The target is a BPM/SPOP BACK domain-containing protein from Eleusine coracana subsp. coracana.

Target sequence, possibly a single domain: MKLMCEEMLCERINMTSVLESLAVAKDHGCQTLEAMCLEFIDRPGNLKAVMETEGFQKIKTKCPGLLVELLMNKFAT

Starting minibinder: DDDEIDELEKILEQLEKVKDRLEALIADARAAVDADDDDDDAAHDVADRITELEDILALIDDLIDEFEDKLEKLKKS

A model of the two together, with the target as the first chain:
């Protein structure tokens, strides 16, 4: 199994996994995966739902800078 | 840990900017609804958008409170 597993991660984008997948995409320069994660989050209602998941809680603790960058890019630019 | 304190202070500053921007977006959307009484479908869609933005703002307030609590604990230790 390749280290990045980009196709498998693109097939498993969901409310709980999307932020971890976004983090992996940014770490490895996976532009297709990153774009798909951002598109998923931009769907109506999804940002709110994602912010209420265990995946959000993990990223909030492990990599809070990712969350702030996401929110800044979505709202403050 | 000074590095963690600096990171949290930067995160809080950026979250306050996101909060200010969201409040401006909500205010602009509310003003648009008040001005457009003749288009019920457009007004309903904007009202749904306002509700989503307000819910996200509440979640961001929770983040700010949590990170402020963490910051205070680090400064006291």
């Amino acid at each position: 199994m390749k280290l990045m597993c980009e196709e498998m991660l693109c097939e498993r984008i969901n409310m709980t996994s999307v932020l971890e997948s976004l983090a992996v995409a940014k770490d490895h320069g996976c532009q297709t995966l990153e774009a798909m994660c951002l598109e998923f989050i931009d769907r109506p209602g999804n940002l709110k739902a994602v912010m209420e998941t265990e995946g959000f809680q993990k990223i909030k603790t492990k990599c809070p800078g990712l969350l702030v960058e996401l929110l800044m890019n979505k709202f403050a630019t | 840990d000074d590095d963690e304190i600096d990171e949290l202070e930067k995160i809080l500053e950026q979250l306050e900017k996101v909060k200010d921007r969201l409040e401006a977006l909500i205010a602009d959307a509310r003003a648009a609804v008040d001005a457009d009484d003749d288009d019920d479908d457009a007004a309903h869609d904007v009202a749904d958008r306002i509700t989503e933005l307000e819910d996200i703002l509440a979640l961001i307030d929770d983040l700010i409170d949590e990170f402020e609590d963490k910051l205070e604990k680090l400064k006291k230790s």

All structures and outcomes here are computed, not measured, with each effect judged by comparing predicted interfaces.

## Design 1

Binder Gln14 rests on target Val68 and Met72, while binder Arg21 touches target Phe75 and Ala76 and hydrogen-bonds to the former's backbone. What does p.Gln14Phe/p.Arg21Leu do to predicted affinity?

It lowers it sharply, and the starting design remains the incumbent. No reliable binding arrangement emerges. Leucine cannot supply arginine's hydrogen bond, which may matter, but the bulky phenylalanine could also be responsible.

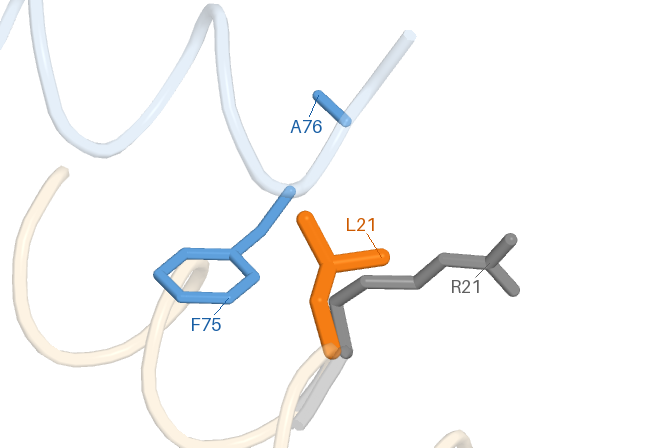
Binder p.Arg21Leu near target Phe75 and Ala76, with the old side chain gray, the new one orange and target residues blue. Each close-up shows one of several predicted models, with close polar atoms joined by dashes; only those that persist from model to model count as bonds in the text.

## Design 2

Binder Val18, a helical turn beyond Gln14, meets target Leu71, Met72 and Phe75. Would p.Gln14Asn/p.Val18Ile hurt binding?

No, little change is predicted, and the incumbent stays. Both positions keep their partners, suggesting that this patch tolerates a shorter amide and a slightly larger branched side chain.

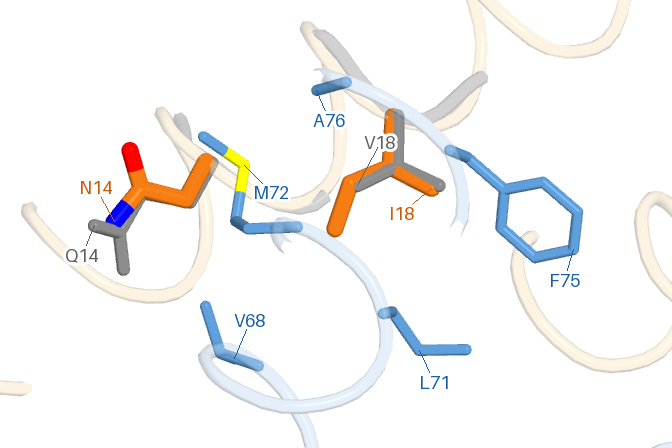
Binder p.Gln14Asn/p.Val18Ile with target Val68, Leu71, Met72 and Phe75.

## Design 3

Binder Leu15 lies against target Val68, and binder Leu22 against target Phe75. What happens to affinity with p.Leu15Phe/p.Leu22Ala?

It is predicted to fall. Binder Phe15 adds target Leu71, and Ala22 keeps its partner, joined by binder Leu25 and Leu53. However, binder Ile11 loses target Val68, and binder Gln14 loses target Met72. Adding bulk at one site while removing it at another may tilt the first helix.

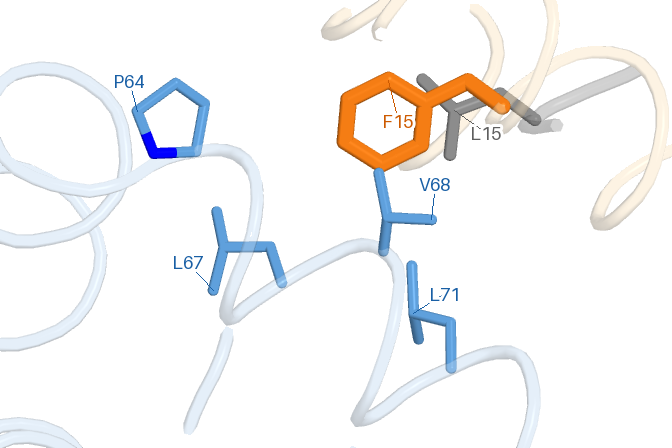
Binder p.Leu15Phe with target Pro64, Leu67, Val68 and Leu71.

## Design 4

Binder Leu22 touches target Phe75, and binder Leu59, on the second helix, touches target Met51 and Glu52. Does p.Leu22Ile/p.Leu59His improve, impair or maintain binding?

It is expected to maintain it, and is not adopted. Both positions hold their contacts, and binder Ile56 gains target Met51. Histidine may be tolerated because its surroundings are partly polar.

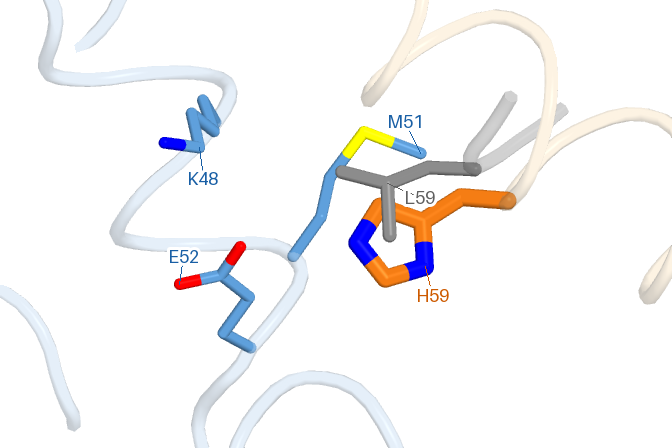
Binder p.Leu59His with target Lys48, Met51 and Glu52.

## Design 5

Binder Lys17 only grazes target Met72, whereas binder Val18 sits against target Leu71, Met72 and Phe75. What does p.Lys17Asn/p.Val18Met do to affinity?

Predicted affinity drops steeply, and the complex is too uncertain to read contacts from. Asparagine may weaken the helix, or methionine may be too long for a site that accepts valine and isoleucine.

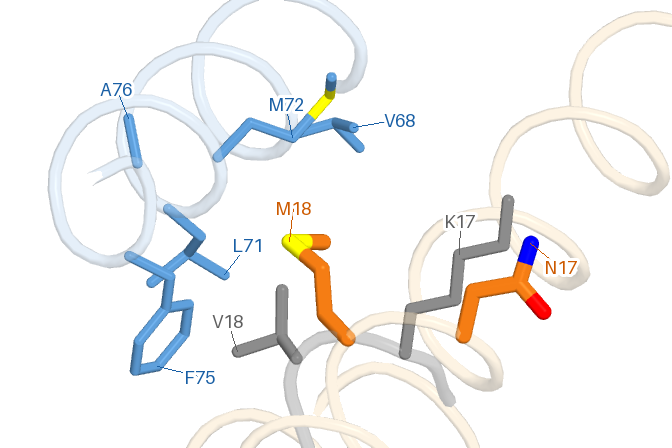
Binder p.Lys17Asn/p.Val18Met with target Leu71, Met72 and Phe75.

## Design 6

Binder Ile11 contacts target Pro64 and Val68, and binder Leu63 contacts target Phe56 and Lys60. Would p.Ile11Leu/p.Leu63Met weaken binding?

No, it is predicted to help, and this design becomes the incumbent. Binder Leu11 keeps the same partners, while Met63 holds target Phe56 and trades Lys60 for Leu71. Flexible methionine may settle better among these hydrophobic residues, and leucine generally favors helices, so either could contribute.

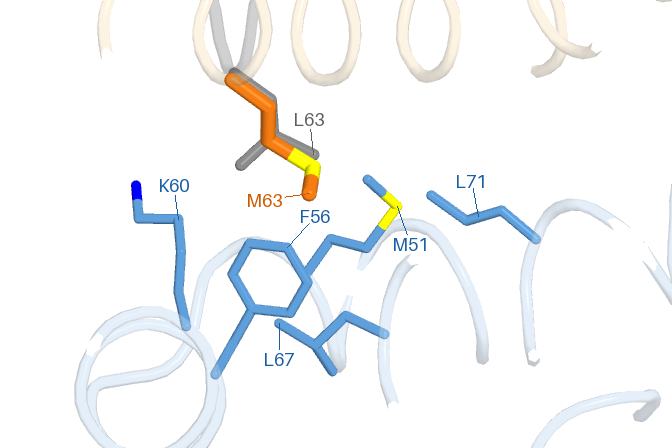
Binder p.Leu63Met with target Phe56, Lys60 and Leu71.

## Design 7

Binder Ile60 leans on target Leu71, and binder Glu66 forms a salt bridge with target Lys60. How does affinity respond to p.Ile60Trp/p.Glu66Asn?

Computed affinity declines. The tryptophan spreads across target Leu67, Val68 and Leu71, but the neutral asparagine loses the salt bridge. Binder Leu11, Gln14 and Val18 also lose target Val68, Met72 and Phe75, respectively, suggesting that the large ring pushes the first helix away.

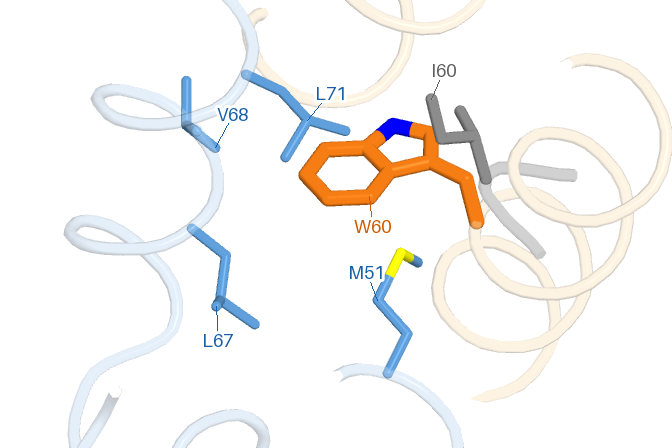
Binder p.Ile60Trp with target Met51, Leu67, Val68 and Leu71.

## Design 8

Binder Ile56 nestles among target Leu47, Lys48 and Phe75, and binder Met63 spans target Phe56 and Leu71. Is p.Ile56Tyr/p.Met63Trp likely to improve, impair or maintain binding?

It is predicted to impair it severely. The tyrosine adds target Met51 and a hydrogen bond to the target Lys48 backbone, and the tryptophan reaches widely. Yet binder Glu52 loses its hydrogen bond to target Gly45, and binder Glu66 and Phe67 no longer press against target Lys60. The rings probably crowd the interface, unseating their neighbors.

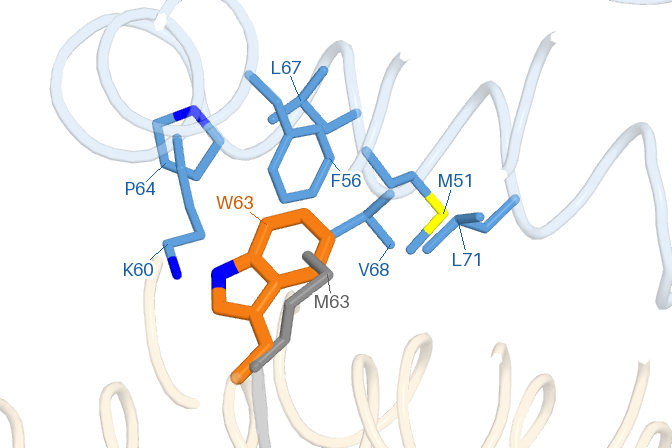
Binder p.Met63Trp with target Phe56, Lys60, Pro64, Leu67, Val68 and Leu71.

## Design 9

Binder Leu11 covers target Pro64 and Val68, and binder Phe67 covers target Lys60 and Pro64. What does p.Leu11Thr/p.Phe67Trp do to predicted affinity?

It lowers it. The threonine loses target Pro64, while the tryptophan adds target Val68. Binder Met63 shifts from target Leu71 to Lys60, against which binder Glu66 stops packing. A smaller, more polar residue paired with a larger ring may fit this patch less well.

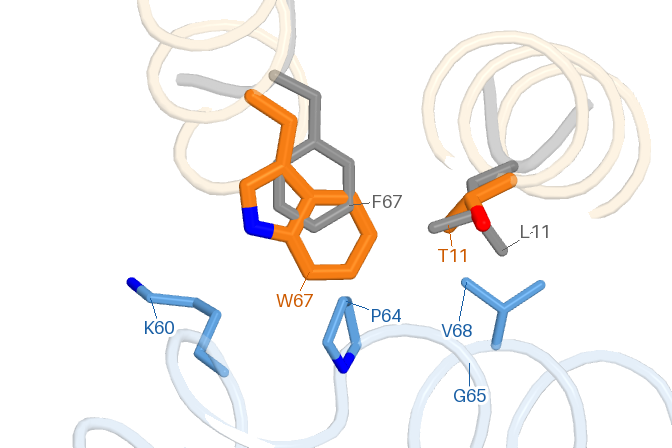
Binder p.Leu11Thr/p.Phe67Trp with target Lys60, Pro64, Gly65 and Val68.

## Design 10

Binder Ile60 meets target Leu71, and binder Phe67 meets target Lys60 and Pro64. Would p.Ile60Pro/p.Phe67Met hurt binding?

Yes, it is predicted to hurt badly. The proline scarcely reaches target Leu71, the methionine keeps only target Pro64, and contacts rearrange along both helices. Proline lacks the backbone hydrogen that a helix relies on, so distortion is plausible, though losing the aromatic ring may also count.

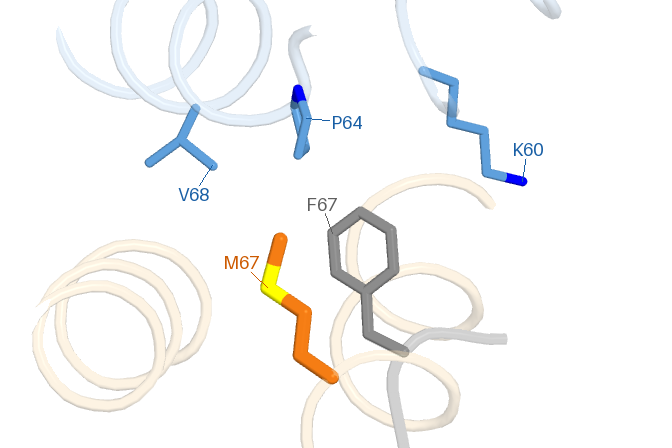
Binder p.Phe67Met with target Lys60, Pro64 and Val68.

## Design 11

Binder Asp2 makes no lasting target contact, while binder Asp55 forms a salt bridge with target Lys48. What becomes of affinity with p.Asp2Met/p.Asp55Gly?

It is predicted to rise, making this the new incumbent. The methionine stays unengaged and the glycine hardly touches target Lys48, but binder Glu52 now lies against that lysine and binder Ile56 gains target Met51. Removing a side chain may let the helix sit closer, although the two substitutions' effects cannot be separated.

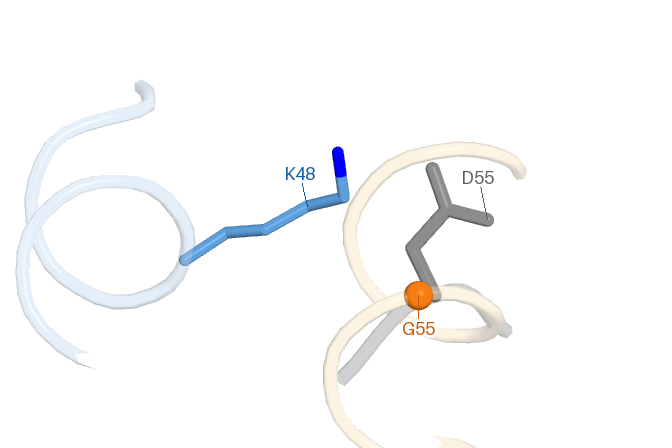
Binder p.Asp55Gly with target Lys48.

## Design 12

Binder Glu9 has no consistent target partner, and binder Gln14 touches target Val68 and Met72. Does p.Glu9Gln/p.Gln14Asn strengthen, weaken or preserve binding?

Modelled binding is preserved, and the incumbent stands. The new glutamine stays out of contact, and the asparagine retains only target Met72, so reaching target Val68 from here seems dispensable.

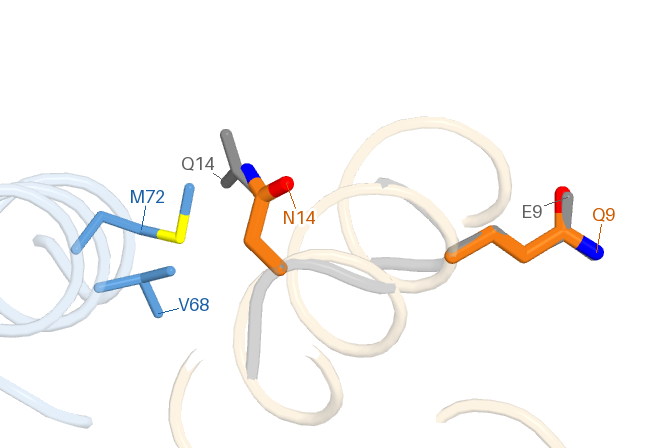
Binder p.Glu9Gln/p.Gln14Asn with target Val68 and Met72.

## Design 13

Binder Leu22 rests on target Phe75, while binder Glu52 touches target Lys48 and hydrogen-bonds to the target Gly45 backbone. What does p.Leu22Ile/p.Glu52Asp do to predicted affinity?

Nothing meaningful, so neither substitution is kept. The isoleucine holds target Phe75, joined by binder Leu25. The shorter aspartate keeps target Lys48 but loses the hydrogen bond, which appears either minor or compensated.

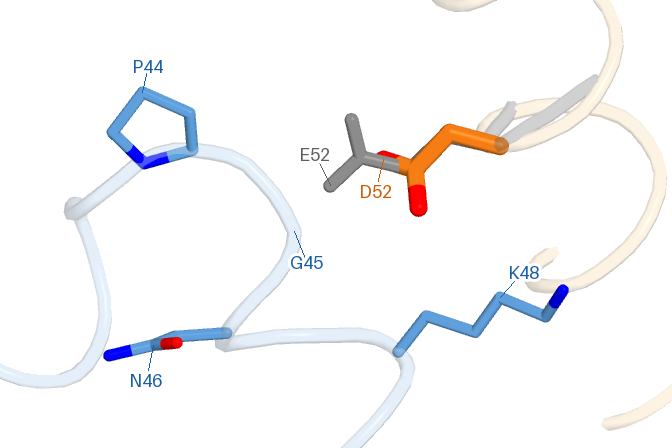
Binder p.Glu52Asp with target Pro44, Gly45, Asn46 and Lys48.

## Design 14

Binder Gln14 reaches target Val68 and Met72, and binder Glu52 reaches target Gly45 and Lys48. Would shortening both, through p.Gln14Asn/p.Glu52Asp, hurt binding?

No real effect is predicted, and the incumbent remains. The asparagine keeps target Met72, the aspartate merely brushes its partners, and binder Ile56 loses target Met51. These losses seem to cost little, which cautions against crediting the gain in design 11 to its new contacts alone.

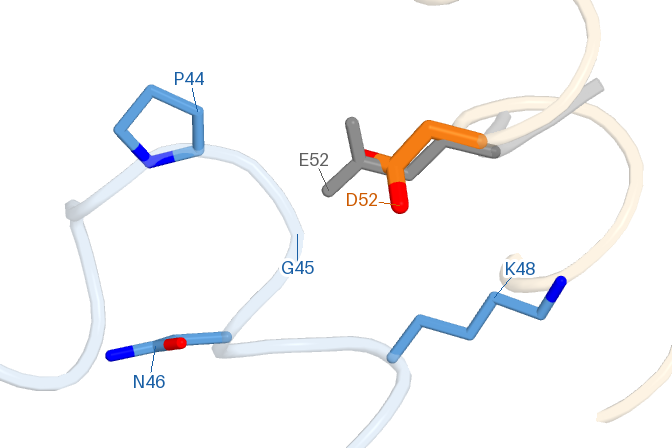
Binder p.Glu52Asp with target Pro44, Gly45, Asn46 and Lys48.

## Design 15

Binder His44 has no stable target contact, and binder Gln14 still meets target Val68 and Met72. Where does p.Gln14Asn/p.His44Arg leave affinity?

It is predicted to stay about level, so the incumbent is retained. The asparagine again touches only target Met72, and the arginine finds no steady partner, probably leaving its charge little to act on.

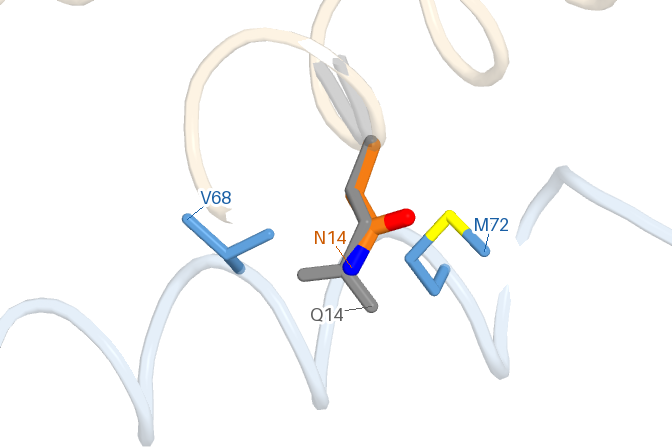
Binder p.Gln14Asn with target Val68 and Met72.

## Design 16

In the incumbent, binder Leu15 contacts target Val68, and binder Leu53 contacts target Phe75. Does p.Leu15Phe/p.Leu53Val improve, impair or maintain binding?

It is expected to impair it greatly. The phenylalanine adds target Leu67 and Leu71, but binder Val53, Val18 and Ile56 all lose target Phe75, and binder Gln14 loses target Met72. As in design 3, the ring may displace the first helix, while valine seems too short to replace leucine.

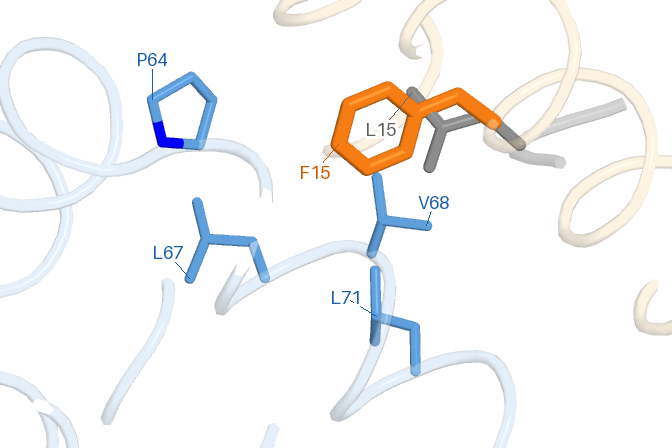
Binder p.Leu15Phe with target Pro64, Leu67, Val68 and Leu71.

## What the target wants

The best design carries p.Asp2Met/p.Ile11Leu/p.Asp55Gly/p.Leu63Met, from designs 6 and 11. It is predicted to bind far better than the start, with a confidently modelled interface.

Final sequence: DMDEIDELEKLLEQLEKVKDRLEALIADARAAVDADDDDDDAAHDVADRITELEGILALIDDMIDEFEDKLEKLKKS

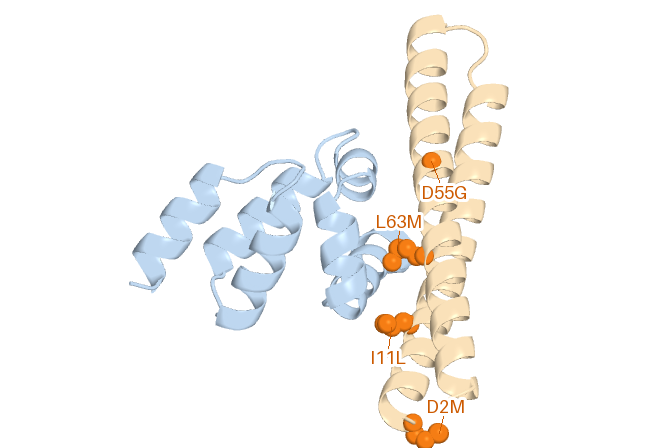
The final complex, with the target pale blue, the binder pale orange and side chains that differ from the start as orange spheres.

The predictions favor moderately sized hydrophobic side chains along both binder helices. On the first, Leu11 and Leu15 cover the patch around target Val68, while a compact Val18 meets target Leu71, Met72 and Phe75. Binder Arg21, Leu22, Leu53 and Ile56 also surround target Phe75, the arginine adding a hydrogen bond to its backbone. Farther along the second helix, Ile60 meets target Leu71, a flexible Met63 reaches target Phe56, Leu67 and Leu71, and an acidic Glu66 and aromatic Phe67 engage target Lys60.

Binder positions 14 and 52 tolerate shorter polar residues, 18 and 22 accept isoleucine, 59 accepts histidine, and 55 can do without its salt bridge. Because substitutions come in pairs, individual blame is uncertain, but the predictions disfavor designs with larger aromatics at 14, 15, 56, 60, 63 or 67, methionine at 18, proline at 60, or smaller residues at 11, 21, 22 or 53. Above all, they favor keeping both helices seated over gaining contacts through one large side chain.